User: The target is a DUF218 domain-containing protein from Oceanobacillus.

Target sequence: MKMLKRLSYIITTLFGIQLLFLLARRFLIVNERPKKADVIIVLSGGPGRLEKGAALFKEGNADQLMLTNSNDTWATAQEAIELGIPEDKLILEERAISTHTNAIYALEKMKEQQLTSAIIISSDFHMRRVRYIFSKVYENTGIELTFVAAPYLKNDFLMEGWEIQTIFYEWVKTFGYWLGAYEVAEKD

Starting binder sequence: SLEEDLREIRRLRRRRDRAGRRLLRTSGKEGAAAFWDFVDAMQKLPMAEHEYRERLRAERRARRQ

Here is the predicted structure of the unmutated complex.
Amino acid sequence: MKMLKRLSYIITTLFGIQLLFLLARRFLIVNERPKKADVIIVLSGGPGRLEKGAALFKEGNADQLMLTNSNDTWATAQEAIELGIPEDKLILEERAISTHTNAIYALEKMKEQQLTSAIIISSDFHMRRVRYIFSKVYENTGIELTFVAAPYLKNDFLMEGWEIQTIFYEWVKTFGYWLGAYEVAEKD
Amino acid sequence: SLEEDLREIRRLRRRRDRAGRRLLRTSGKEGAAAFWDFVDAMQKLPMAEHEYRERLRAERRARRQ
Repeated sequence: MKMLKRLSYIITTLFGIQLLFLLARRFLIVNERPKKADVIIVLSGGPGRLEKGAALFKEGNADQLMLTNSNDTWATAQEAIELGIPEDKLILEERAISTHTNAIYALEKMKEQQLTSAIIISSDFHMRRVRYIFSKVYENTGIELTFVAAPYLKNDFLMEGWEIQTIFYEWVKTFGYWLGAYEVAEKD
Repeated sequence: SLEEDLREIRRLRRRRDRAGRRLLRTSGKEGAAAFWDFVDAMQKLPMAEHEYRERLRAERRARRQ
């Protein structure tokens, strides 16, 4: 009797923790339906982002593709060309060192090219923070943004340890941005 | 490649360890910078380890062909 009650409490607690992390994961994920735009902007810092952006480009969702911090191992100009993106359709943004500077320097490139709409590509777990930062930086610019996720998390009911750690630290970063503690450079 | 994945894992481990030591030694603005550097490394390391395991799995499947 007492052993069954203790086992029940342990199981309920583990289920509650799992449910909390599923909700935390769900809140982080932003994935909007693609809408034709002037440019697709691929944020550096994760696998699959360039591939997603290239696929949308080939589907006709934009006439140009921008790589942010394009000297990153995840999203190089050479890799974009190998995926079939014409070199003359690439815009390279090479100064960004954080999600915040991604938004700022991408905006500068958009203004230089007179672009007024963009599809923003980042990893599914990162997108809420991306959307927060980009929305703030692009406020009052008249530029229309659409946030399309590159799948990265498995999104299974039972999360693996690497996913739990990814989600936990993404929340730490998100709270840091909300509290104005984002002066530290970060790379995507 | 697997070799690139391993180099990235080692890089992130060194970054984590350096940021952690910096965090313990510093305060104020420098301590905050160390903290965010540590957080970023801690987030990215399991991701890099997962990518390595997935590529290793894929290469083992290809060798059986």

Advisor: The structures, and whether an edit strengthens, weakens or preserves binding, all come from computation rather than measurement.

User: In the first trial, can the binder variant V39A/H50F/E51Q out-bind the starting design?

Advisor: No, it is predicted to fall short. Binder V39 nestles against target Y169, V172 and K173, while the smaller alanine reaches only Y169. F50 leaves target W162 for P47 and Y152, and Q51 gives up the hydrogen bond to target Y152. The whole binder shifts, so no single edit can be blamed. The starting design remains the current lead.

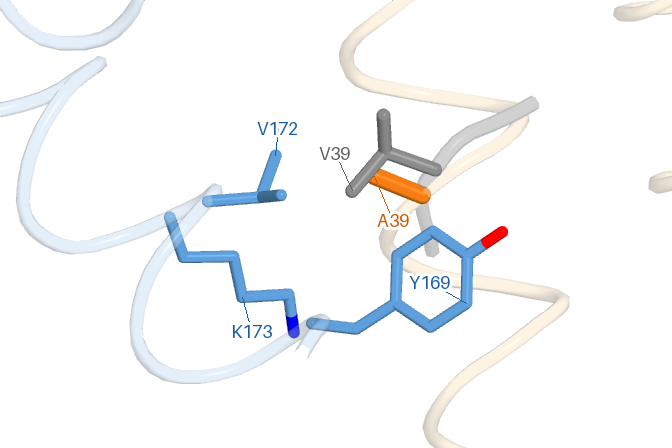
V39A beside target Y169, V172 and K173, with the old side chain gray, the new one orange and target residues blue. Only one of the repeated predictions is pictured each time, with dashes for its possible hydrogen bonds; the text counts only contacts that most of the models share.

User: Which way does W36L shift affinity?

Advisor: Downward; predicted affinity drops. Binder W36 lies against target V172 and G176 and hydrogen-bonds to the backbone of A181. Leucine loses these contacts and only grazes target A181 and A185. Glycine leaves room on a helix surface, which a broad ring probably covers better than leucine can. W36 stays.

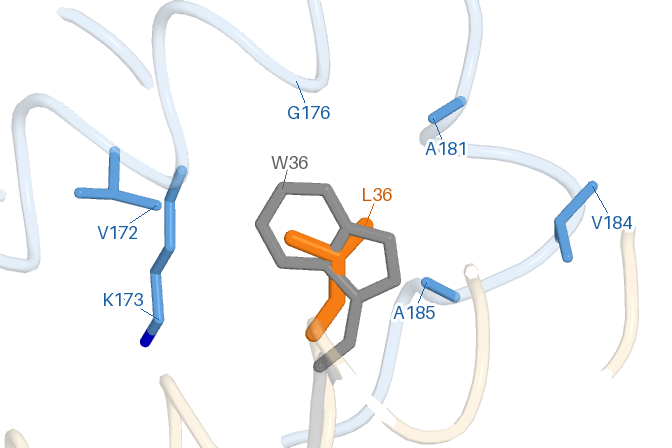
W36L with target V172, G176, A181 and A185.

User: I only have budget for variants that improve binding. Does P46V qualify?

Advisor: It qualifies; predicted binding goes up. Valine rests on target W162 and Q165 just as proline does, and two hydrogen bonds disappear, from binder M42 to target Q165 and from binder H50 to target W162. The contacts therefore don't explain the gain. Proline strains helices, so replacing it may help the binder's second helix. This variant becomes the current lead.

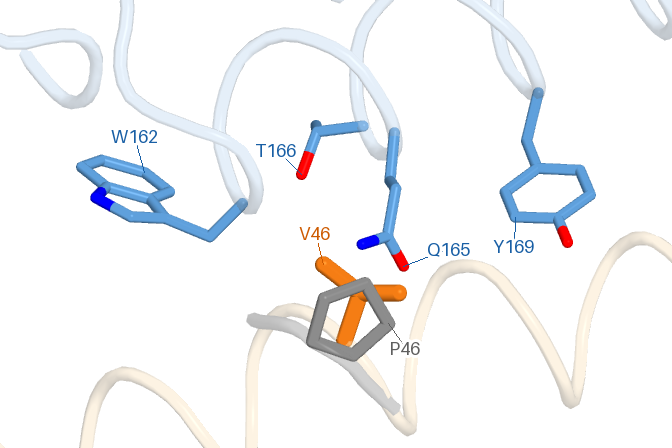
P46V with target W162, Q165, T166 and Y169.

User: Can A32V/M42F/E51R beat the current lead?

Advisor: No, it is predicted to fall far short. Binder V32 just brushes target A185, and F42 sits on target Y169 as methionine does. R51 reverses a charge and moves from target P47 to W74. These modest contact changes don't account for so large a loss, or show which edit causes it. None is kept.

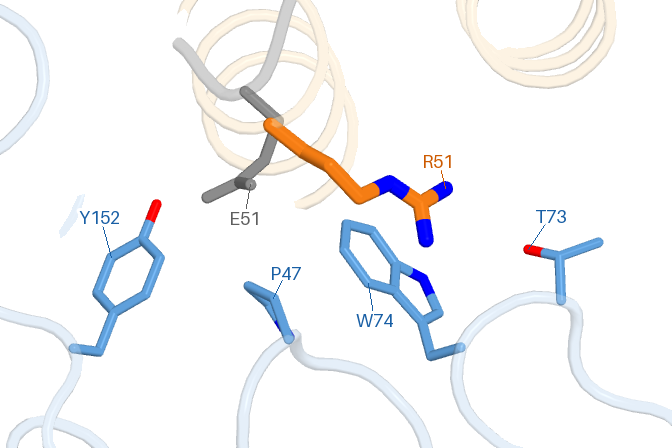
E51R with target P47, W74 and Y152.

User: Where does E30D move affinity?

Advisor: In neither direction; predicted affinity is about unchanged. Neither side chain at binder position 30 holds a steady contact with the target, so shortening it while keeping the charge plausibly matters little. E30 stays.

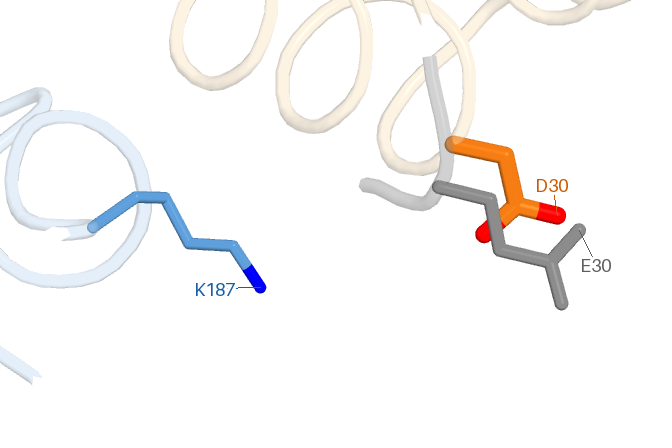
E30D with target K187.

User: Does W36F/F38W earn a place in my budget?

Advisor: It does; computed binding rises. In the current lead, binder W36 covers target V172, G176, A181 and A185. Phenylalanine keeps all of these and adds Y182, while binder A33 settles onto target A185. Binder position 38 goes from no steady contact to a light touch on target Y169. An aromatic ring seems to suit position 36, though this trial cannot separate the edits. Both enter the current lead.

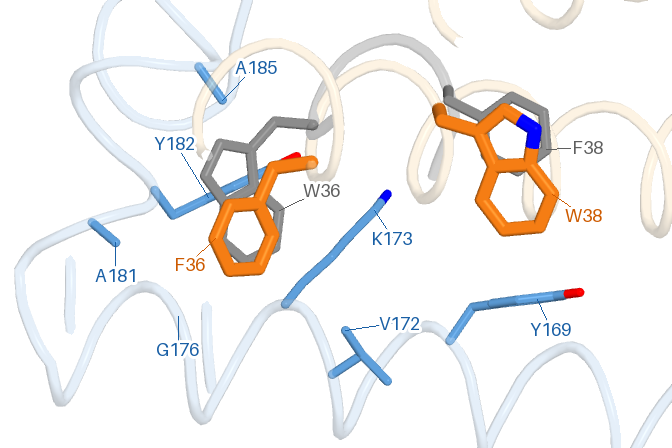
W36F/F38W with target Y169, V172, G176, A181, Y182 and A185.

User: Can A33V/R53S out-bind the current lead?

Advisor: No, the prediction is a tie. Binder V33 meets target A185 just as alanine does, and S53 loses only arginine's faint contact with target W162. Little changes at the interface, and neither edit is carried forward.

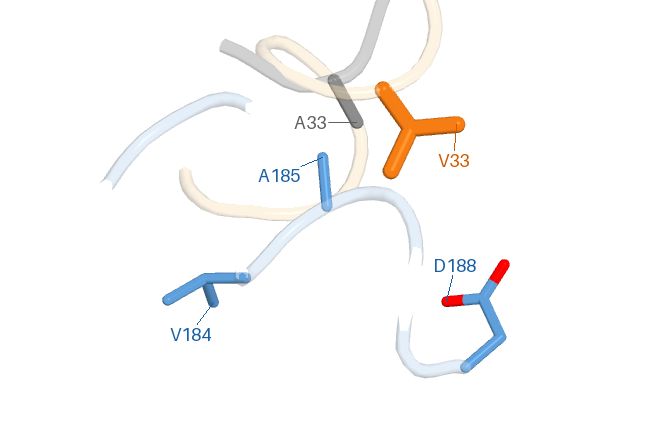
A33V with target V184, A185 and D188.

User: Predict the direction in which V39Q/Q43I shifts affinity.

Advisor: Sharply downward, by the prediction. Binder Q43 normally lies along target T166 and Y169 and hydrogen-bonds to E170, K173 and the T166 backbone. An isoleucine side chain cannot form those bonds, and Q39 brings a polar group to valine's snug spot by target Y169, V172 and K173. Either could be costly, but the variant has no reliably modelled placement, so its contacts are unknown. The current lead stands.

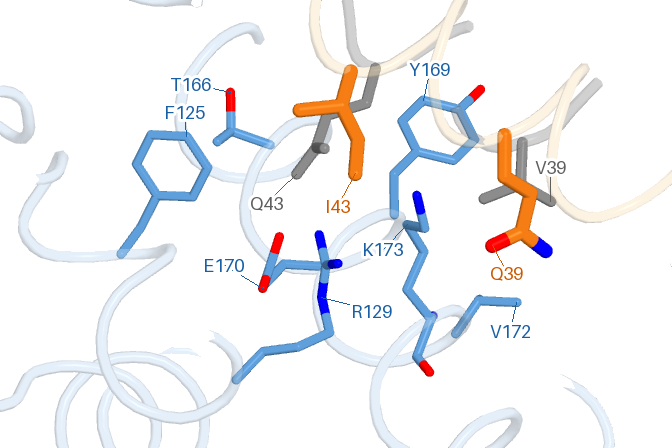
V39Q/Q43I with target T166, Y169, E170, V172 and K173.

User: Counting only improvements, does A33Y/Q43M/R53H qualify?

Advisor: It doesn't; predicted binding falls steeply. Binder M43 still touches target Y169, E170 and K173 but makes none of glutamine's hydrogen bonds. The bulky Y33 moves from target A185 to E183 and V184, binder F36 loses target A181 and Y182, and H53 has no steady partner. Both trials that replace Q43 fare very poorly, which suggests its amide matters, although neither isolates it. All three edits are dropped.

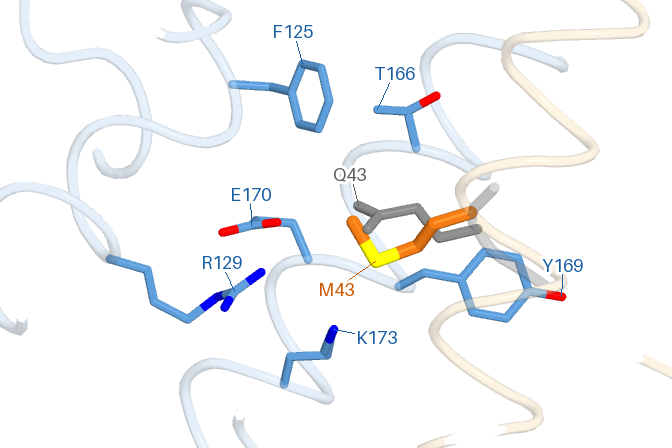
Q43M with target T166, Y169, E170 and K173.

User: Can A32L outdo the current lead?

Advisor: No, it ties in the prediction. Binder A32 barely reaches target A185, whereas leucine lies against A181 and V184. The added nonpolar contact brings no clear benefit, perhaps because it sits at the rim of the interface. The current lead is unchanged.

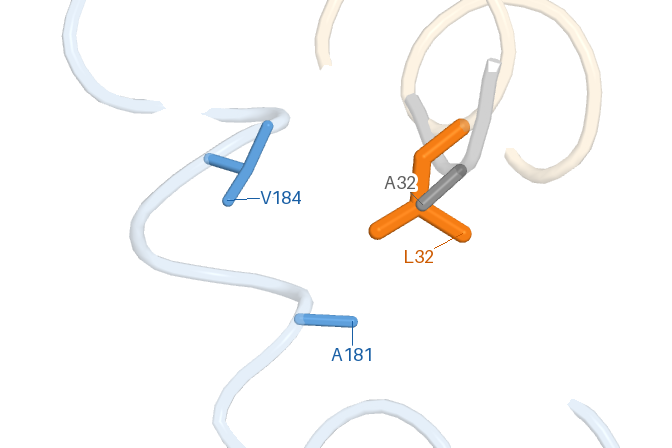
A32L with target A181 and V184.

User: Which way does G31R/A32L/M47I move affinity?

Advisor: Upward; predicted affinity rises. Binder I47 keeps methionine's contacts with target F125 and Y152, L32 rests on target A181, and R31, like glycine, has no steady target contact. Binder E51 now leans on target Y152 and hydrogen-bonds to it.

Since A32L alone ties, the gain probably involves the other edits. The less flexible isoleucine may sit better against the aromatic rings, and arginine may stabilize the helix more than glycine. All three join the current lead.

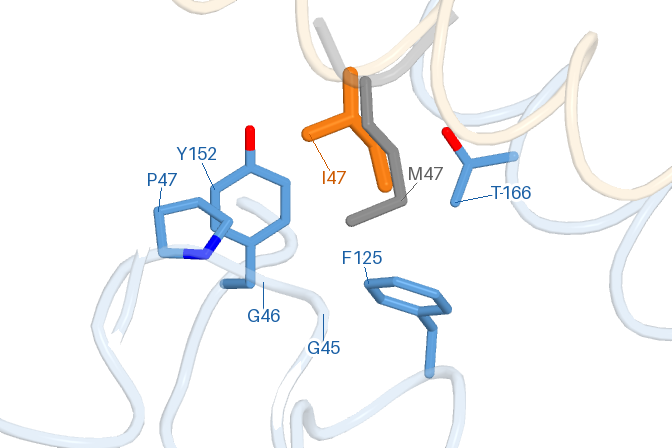
M47I with target P47, F125, Y152 and T166.

User: Is W38R worth my budget?

Advisor: It isn't; predicted binding is flat. Binder W38 only skims target Y169, and arginine makes no steady contact. The large ring appears dispensable, hinting that the earlier gain from W36F/F38W owes more to position 36. W38 stays.

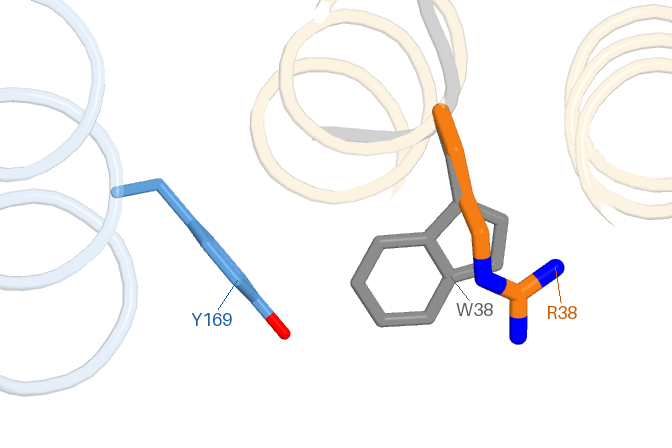
W38R with target Y169.

User: Can V39I bind more tightly than the current lead?

Advisor: No, they are predicted to tie. Isoleucine at binder position 39 meets the same target residues as valine: Y169, V172 and K173. Both are branched and nonpolar, and the site seems to accept the extra carbon without rewarding it. V39 is retained.

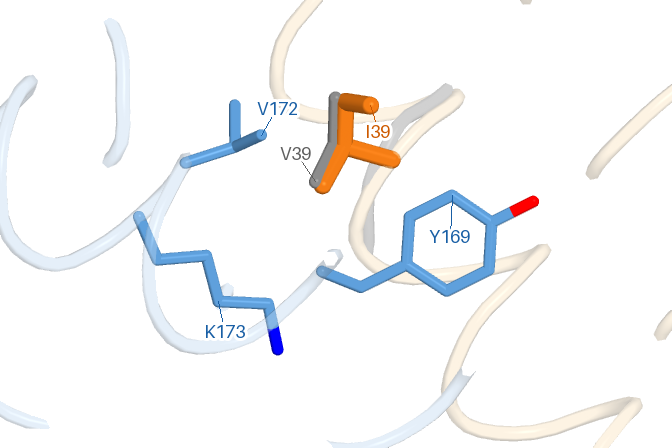
V39I with target Y169, V172 and K173.

User: In which direction does K29E/V46A shift affinity?

Advisor: Downward; affinity is expected to drop. Binder E29 loses lysine's contact with target V184, and A46 keeps target Q165 but no longer reaches W162. Binder A33 also leaves target A185, although binder H50 regains its hydrogen bond to target W162. Thinner packing at both ends of the interface may be responsible, but the two edits aren't separated. Neither is kept.

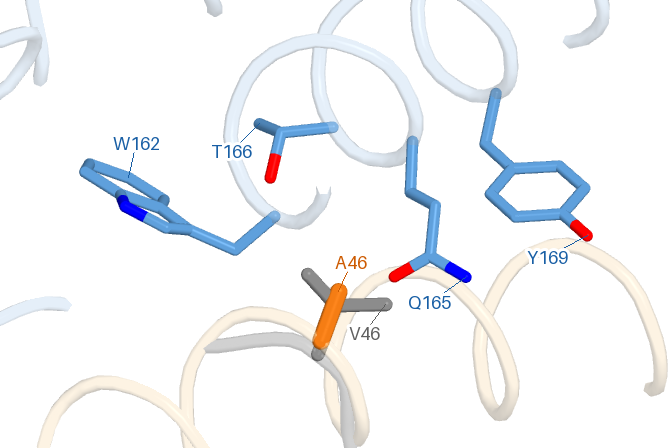
V46A with target W162, Q165, T166 and Y169.

User: Does K29Y/L32V qualify as an improvement?

Advisor: It doesn't; computed binding stays level. Binder Y29 rests on target V184 as lysine does, while V32 has a lighter hold on target A181 than leucine. This edge appears to tolerate varied side chains, and the current lead remains.

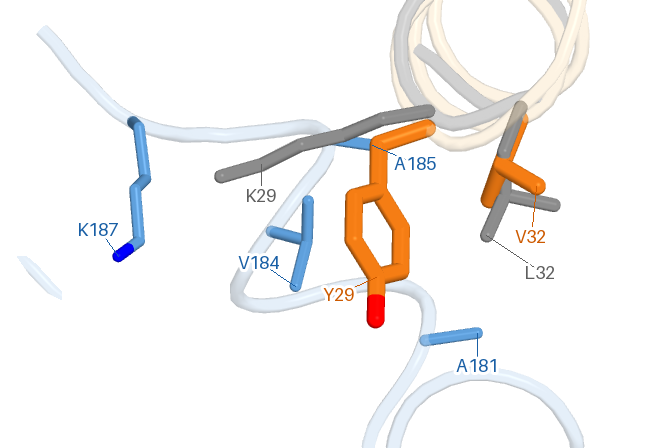
K29Y/L32V with target A181, V184, A185 and K187.

User: Which design is best overall?

Advisor: The one carrying G31R/A32L/W36F/F38W/P46V/M47I. It is predicted to bind far better than the starting design, and its interface is modelled with confidence.

Final binder sequence: SLEEDLREIRRLRRRRDRAGRRLLRTSGKERLAAFFDWVDAMQKLVIAEHEYRERLRAERRARRQ

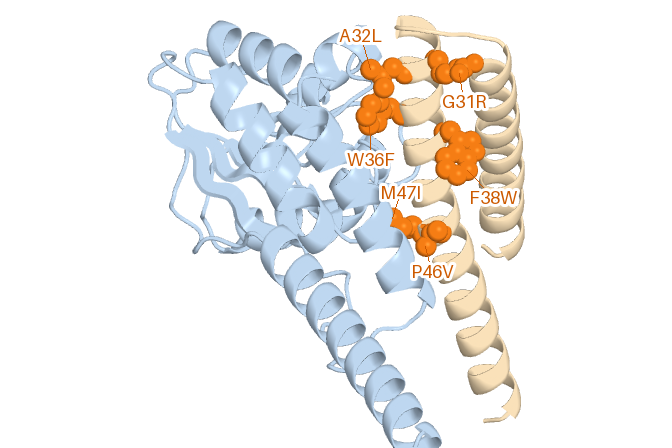
The whole final complex, with the target pale blue, the binder pale orange and side chains that differ from the start as orange spheres.

User: What does this target want from a binder?

Advisor: The predictions favor one helix presenting a mostly nonpolar face with a polar center. That center is binder Q43, hydrogen-bonding to target T166, E170 and K173, with binder D40 forming a salt bridge to the same lysine.

On one side, they favor an aromatic ring at binder position 36, over target V172, G176, A181 and A185, and valine or isoleucine at 39, against target Y169, V172 and K173. Binder F35 and M42 add packing on target V172 and Y169, respectively.

On the other side, they favor valine over proline at binder position 46, against target W162 and Q165. The best design also has I47 on target F125 and Y152, H50 on target W162, and E51 hydrogen-bonded to target Y152. Binder positions 30, 32 and 38 tolerate the edits tried singly.

The clearest thing to avoid is leucine at binder position 36. The predictions also argue against nonpolar replacements for Q43, alanine or glutamine at 39, alanine at 46 and replacing E51, though each of these appears only alongside other edits.